The target was a cupin type-2 domain-containing protein.

Target sequence: MPAIAFETYRSYDDDRFVAEEAFGSDRAKVVCGYFEPGQFIPVHAPDSDVVVSVRSGTGVVREGETTHRVGPGDVVAVAAGTARGVRADDDGRLEALLVTAPPPSDGDHRAVRTGLERGEFDPDAADDRTEEA

Starting nanobody, numbered sequentially along the chain: EVKLVESGGGLVQPGGSLRLSCAASGFTISTYGMGWYRQTPGKQRDLVADISSDGTPYYGDSVKGRFTISRDNTKNTVYLQMNSLKPEDTAVYYCAAAESKRYYYNYWGQGTQVTVSS

Predicted complex (target, then binder):
């Protein structure tokens, strides 16, 4: 199985994005992401590099404070520790490949789970629990 | 039928201790991250503690040093040992489970009340 076809893993869920692991090792994880209109991976900041490669549809990829508009053929790389998120536009499906290195831990998904529970793309932006110095 | 059932809540004086249990049925917790959340009326659920499938714990700042989360995969149960309880810990405590490769919680319990009253 040396090749990956997005159609092999294609799956959609009405409530939230779908991410199917196509490859995993100690060094890297490859995920196929499937988004109904408006679905998103909430902004989070794992200690892993991520590369997002858009295969179809349009949306945004967050990199730190920057929001990149993306469409088919676009690639965004986000360094470890820098905030990232992915959101499909409201008018169509988005499909993207995500490569993370090293694979994120279960704890790295904590902000993702919070954002999904709240329906918030950036769960920390409007609710700063860190006291200002 | 998948269920998470919390137990061990109750009324306790400040400074006291309680041990919450969350028994899972209909699935095996060994490949799941497990968590405890609490909710007071009119507020969103707050994370208290979680524990990954490999046993690595995480604690919210308000409970770190006082609470201990643990899991027993052979009993299909997760625990929250709560020591040095304060009135601020009064809440309904919920157990939650997320399959380790998934971004979101698969299952929630119905909750158990903890009341810390002077």
């Amino acid at each position: 199985m040396p090749a990956i076809a997005f159609e092999t893993y294609r799956s959609y869920d009405d409530d939230r994005f779908v991410a199917e692991e196509a490859f995993g090792s100690d060094r890297a994880k490859v995920v196929c992401g499937y988004f109904e209109p408006g679905q998103f991976i909430p902004v989070h900041a794992p200690d892993s590099d991520v590369v997002v490669s858009v295969r179809s549809g349009t949306g945004v990829v967050r990199e730190g404070e920057t929001t990149h508009r993306v469409g088919p053929g676009d690639v965004v790389a986000v360094a470890a520790g820098t905030a990232r998120g992915v959101r499909a536009d409201d008018d169509g499906r988005l499909e993207a490949l995500l490569v993370t290195a090293p694979p994120p831990s279960d704890g790295d998904h904590r902000a993702v789970r919070t954002g999904l529970e709240r329906g918030e793309f950036d769960p920390d932006a409007a609710d700063d629990r860190t006291e200002e110095a | 039928e998948v269920k998470l059932v919390e137990s061990g809540g109750g009324l306790v004086q400040p400074g006291g201790s309680l041990r919450l249990s969350c028994a899972a049925s209909g699935f095996t917790i060994s490949t799941y991250g497990m968590g405890w959340y609490r909710q007071t009326p009119g507020k969103q659920r707050d994370l208290v503690a979680d524990i990954s499938s490999d046993g690595t714990p995480y604690y919210g700042d308000s409970v770190k040093g006082r609470f201990t989360i643990s899991r027993d995969n052979t009993k299909n149960t997760v625990y929250l040992q709560m020591n040095s309880l304060k009135p601020e810990d009064t809440a309904v405590y919920y157990c939650a489970a997320a399959e380790s490769k998934r971004y979101y919680y698969n299952y929630w319990g119905q909750g158990t009340q903890v009341t810390v009253s002077s």

All structures and changes in binding described here were predicted by computation, not measured.

## Candidate 1

S52H+Y58W+Y104Q ranked far lower than the starting design, which remained the baseline. In the binder's CDR2, Ser52 had rested against target Asp106 and Tyr58 against target Arg110, while Tyr104 in CDR3 had touched target Arg16 and Leu116. The candidate had no reliable predicted placement, and the drop could not be assigned to any one replacement.

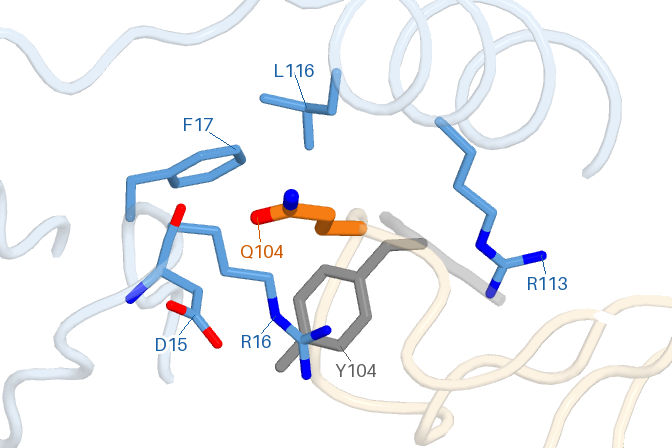
Y104Q, with the old side chain in gray, the new one in orange, and target residues including Arg16, Phe17 and Leu116 in blue. Each close-up shows one of several predicted models, with close polar atoms joined by dashes; the text counts only contacts that most of the models share.

## Candidate 2

Y105R also ranked far below the baseline. Tyr105 in CDR3 had lain against Arg113 and Glu117 in a helical part of the target. Arginine removed the ring and may have brought like charges together near Arg113, though there was no dependable structure to confirm this.

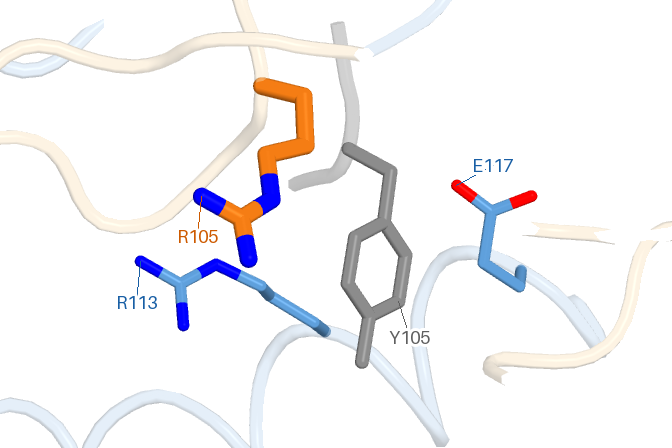
Y105R beside target Arg113 and Glu117.

## Candidate 3

With Y104R alone, the design ranked far lower. The binder's tyrosine had contacted target Arg16 and Leu116, and a flexible, positive side chain plausibly suited neither that arginine nor the nonpolar leucine. Where the new residue would sit was uncertain.

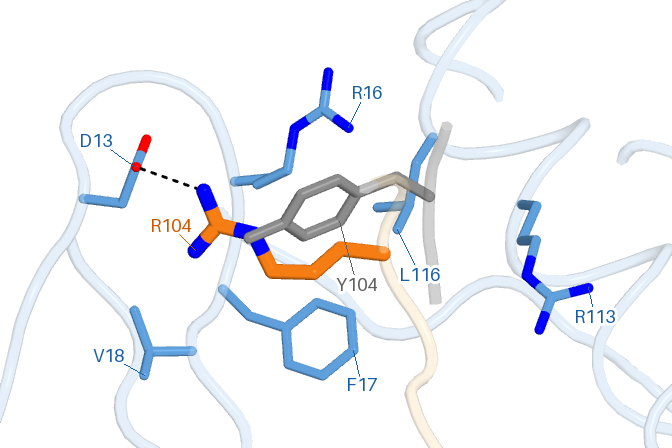
Y104R among target residues including Arg16, Phe17, Val18 and Leu116.

## Candidate 4

The CDR3 pair K101Y+Y103L ranked lower. Binder Lys101 had only grazed target Glu21, whereas Tyr103 had nestled against target Phe17, Ala19, His109 and Val112. Leucine may have covered this largely nonpolar patch less well, but the new contacts were unresolved and either replacement could have been responsible.

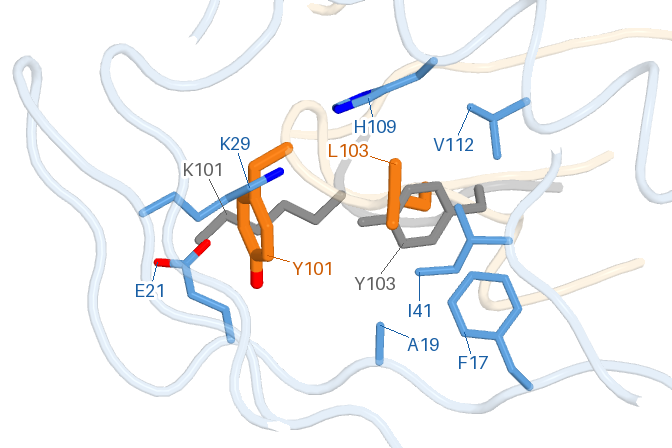
Y103L and K101Y with target residues including Phe17, Glu21, His109 and Val112.

## Candidate 5

R102H+Y104W ranked lower, leaving the starting design as the baseline. Arg102 in CDR3 had formed a salt bridge with target Glu20 and a backbone hydrogen bond to target Arg113. Mostly neutral histidine would probably give up the salt bridge, and tryptophan might fit poorly where Tyr104 had met target Arg16 and Leu116. Neither idea could be checked against a trustworthy complex.

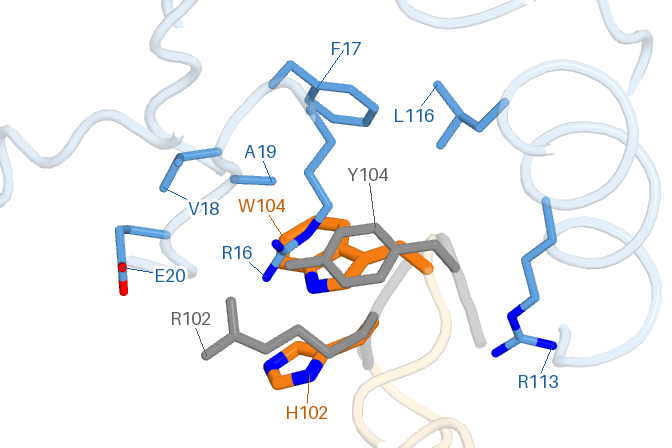
Y104W and R102H near target Arg16, Glu20, Arg113 and Leu116.

## Candidate 6

G33L+R102S+Y103P ranked higher and became the baseline. Gly33 in CDR1 had made no consistent contact, but leucine reached target Asp106 and Arg113. Binder Ser102 lost the salt bridge to Glu20, yet its backbone hydrogen-bonded to target His109 as well as Arg113. Binder Pro103 still touched target Phe17 and His109 but no longer Ala19 or Val112. The added packing and backbone bonding may have outweighed these losses, although no replacement was tested separately.

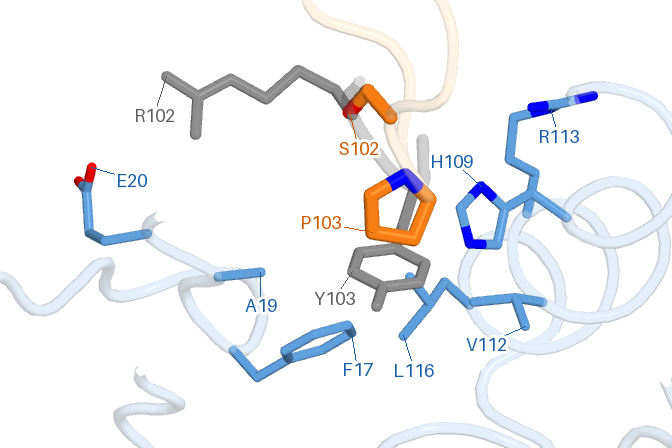
Y103P and R102S with target residues including Phe17, Glu20, His109 and Arg113.

## Candidate 7

Against the new baseline, Y58F+S102R+P103D ranked lower. Binder Phe58 stayed on target Arg110, and Arg102 regained the salt bridge to target Glu20 while hydrogen-bonding to the Ala19 backbone. Binder Asp103 contacted target Phe17, His109 and Val112, with a hydrogen bond to His109.

Elsewhere, binder Lys101 lost its backbone hydrogen bonds to target Asp106 and His109, and Tyr104 lost contact with target Phe17. Those losses, or the cost of placing a charge on a largely nonpolar patch, could explain the result.

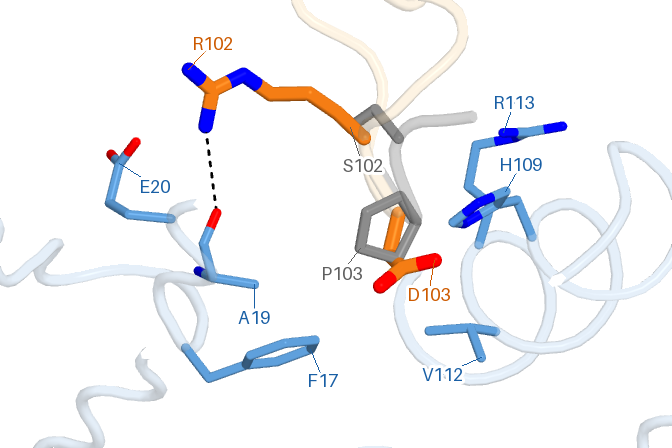
P103D and S102R alongside target Phe17, Ala19, Glu20 and His109.

## Candidate 8

The single replacement Y104L ranked far lower. In the baseline, Tyr104 lay against target Arg16, Phe17 and Leu116 and hydrogen-bonded to the backbone of Ala19. The leucine variant could not be placed with confidence. Since arginine had also fared badly here, the site seemed to prefer tyrosine's combination of a flat ring and a hydroxyl.

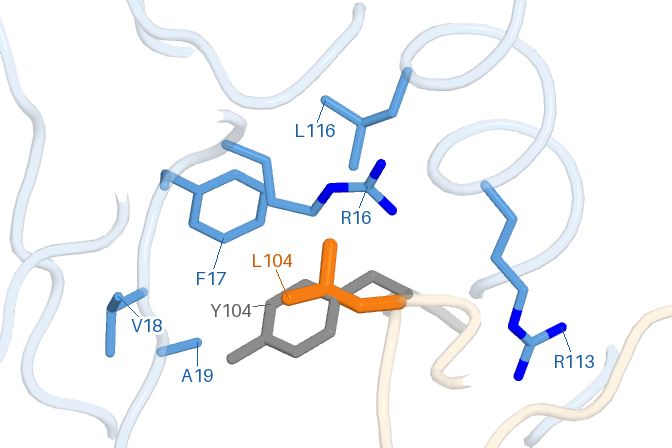
Y104L with target residues including Arg16, Phe17, Ala19 and Leu116.

## Candidate 9

Y58F+Y105W ranked above the baseline, and both replacements were carried forward. The partners were unchanged: binder position 58 still met target Arg110, and position 105 still met target Arg113. Tryptophan's broader ring may have offered the arginine a better surface, but the contacts alone did not explain the gain.

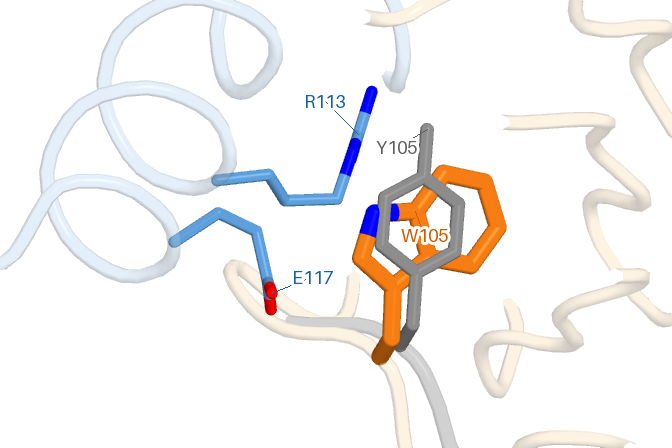
Y105W next to target Arg113 and Glu117.

## Candidate 10

A lower rank followed L33P+F58S. Binder Pro33 still touched target Asp106 and Arg113, and Ser58 still touched Arg110, but the surrounding contacts shifted. Binder Asp50 gained packing and Thr56 a backbone hydrogen bond with target Arg110, while Ser53 bonded to target Asp106. Meanwhile, framework Leu47 came away from Arg110, and binder Lys101 lost its backbone bonds to target Asp106 and His109. As in candidate 7, new polar contacts apparently failed to make up for what was lost.

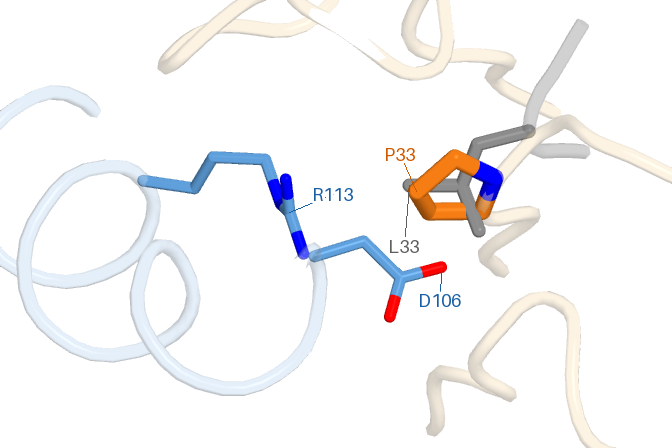
L33P beside target Asp106 and Arg113.

## Candidate 11

S102D+P103L ranked far lower. Binder Ser102 had bonded through its backbone to target His109 and Arg113, with Pro103 set against target Phe17 and His109. An added charge or a change in loop shape could have disturbed this arrangement, but no credible binding geometry emerged to distinguish them.

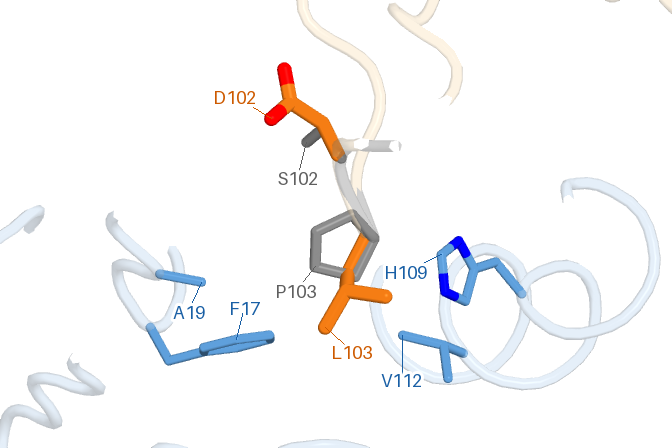
P103L and S102D near target Phe17, Ala19, His109 and Val112.

## Candidate 12

S52D+F58H+S100N ranked below the baseline. Binder Ser52 had brushed target Asp106, whereas aspartate made no stable contact, perhaps because the two acids repelled each other. Binder His58 kept the packing on target Arg110 and added a hydrogen bond to it. Position 100 in CDR3 remained only marginally in touch with Asp106. The individual effects were not separated.

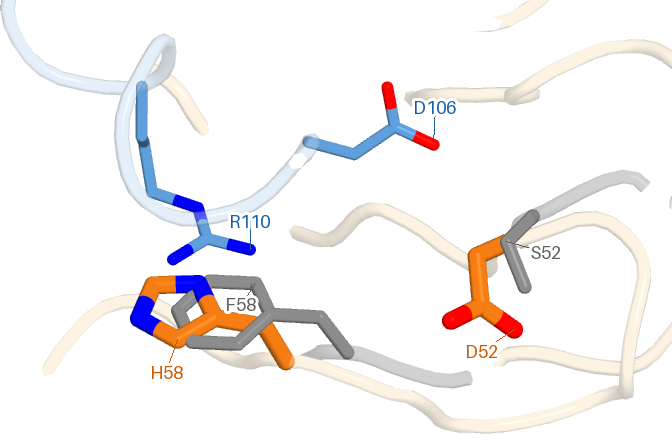
F58H and S52D with target Asp106 and Arg110.

## Candidate 13

Combining F58M+P103G left the design ranked far lower. Methionine removed the binder's ring from beside target Arg110. Glycine removed the side chain that had met target Phe17 and His109, and probably loosened CDR3. The predicted complex was too uncertain to show which mattered more.

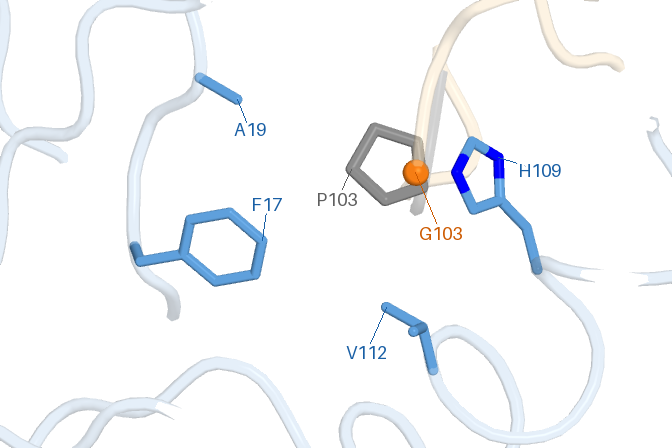
P103G near target Phe17, Ala19, His109 and Val112.

## Candidate 14

On its own, P103Y ranked higher and entered the baseline. The restored tyrosine kept proline's contacts with target Phe17 and His109 and extended to Ala19, Val31, Ile41 and Val112. Neighbouring binder Tyr104 also gained contact with target Leu116. Fuller coverage of the nonpolar patch was the likely reason, which suggested that candidate 6 had risen despite its proline.

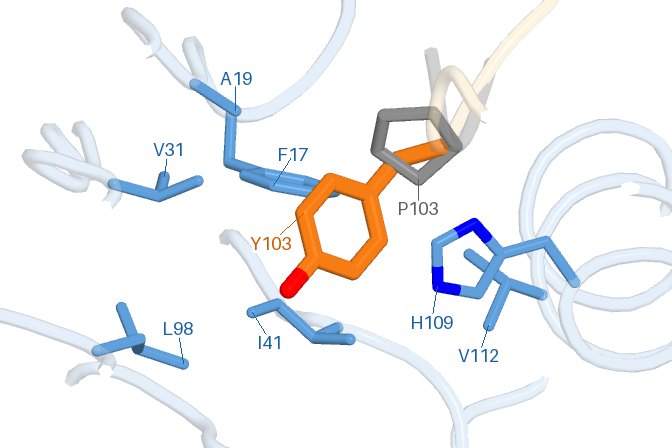
P103Y among target residues including Phe17, Val31, Ile41, His109 and Val112.

## Candidate 15

F58Y+N106L ranked higher and was kept. Binder Tyr58 lay against target Arg110, as phenylalanine had. In CDR3, Asn106 had lacked a steady partner, and leucine only just reached target Arg16. Binder Ser52 gained a hydrogen bond to target Asp106, while framework Gln44 lost one to the backbone of target Arg118. These shifts did not clearly account for the gain or single out either replacement.

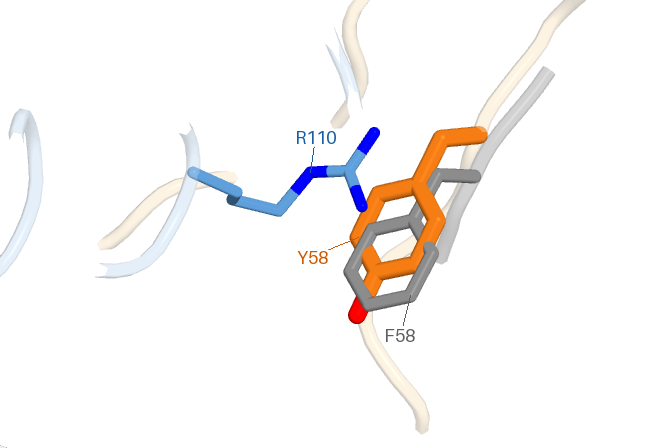
F58Y beside target Arg110.

## Overall ranking

Candidate 15 was the best design. It ranked far higher than the start, differed from it by G33L+R102S+Y105W+N106L, and had a confidently predicted interface.

Final sequence: EVKLVESGGGLVQPGGSLRLSCAASGFTISTYLMGWYRQTPGKQRDLVADISSDGTPYYGDSVKGRFTISRDNTKNTVYLQMNSLKPEDTAVYYCAAAESKSYYWLYWGQGTQVTVSS

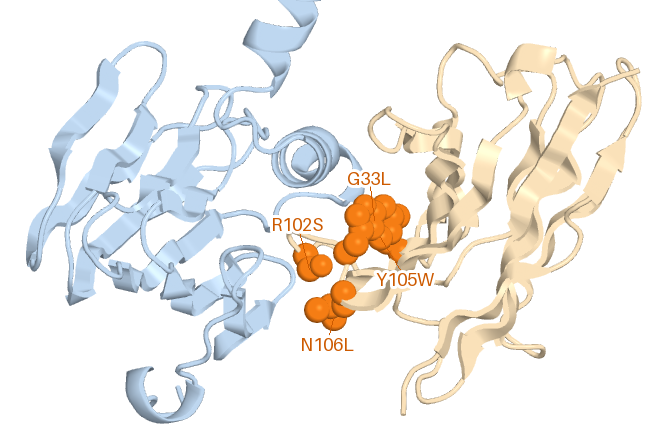
The whole final complex, with the target in pale blue, the binder in pale orange, and side chains that differ from the start as orange spheres.

## What the predictions favored

The predictions favored three consecutive aromatic residues in the binder's CDR3. Tyr103 covered the target patch around Phe17, Val31, Ile41 and Val112. Tyr104 lay along target Arg16 through Ala19 and against Leu116, bonding to the Ala19 backbone. Position 105 presented a ring to target Arg113, with tryptophan in the best design. Just before these, binder Lys101 and Ser102 held target His109 through backbone hydrogen bonds, and a salt bridge to target Glu20 was dispensable.

Outside CDR3, the evidence came from combined replacements. It favored binder Leu33 against target Asp106 and Arg113, a small neutral serine at 52 near Asp106, and tyrosine or phenylalanine at 58 against target Arg110. That arginine also met binder Leu47 and formed a salt bridge with binder Asp50, neither of which was varied.

The clearest things to avoid were arginine at binder position 104 or 105 and leucine at 104. Less certainly, the predictions disfavored aspartate at 52, 102 or 103, leucine or glycine at 103, loss of the ring at 58, and changes that cost Lys101 its backbone bonds.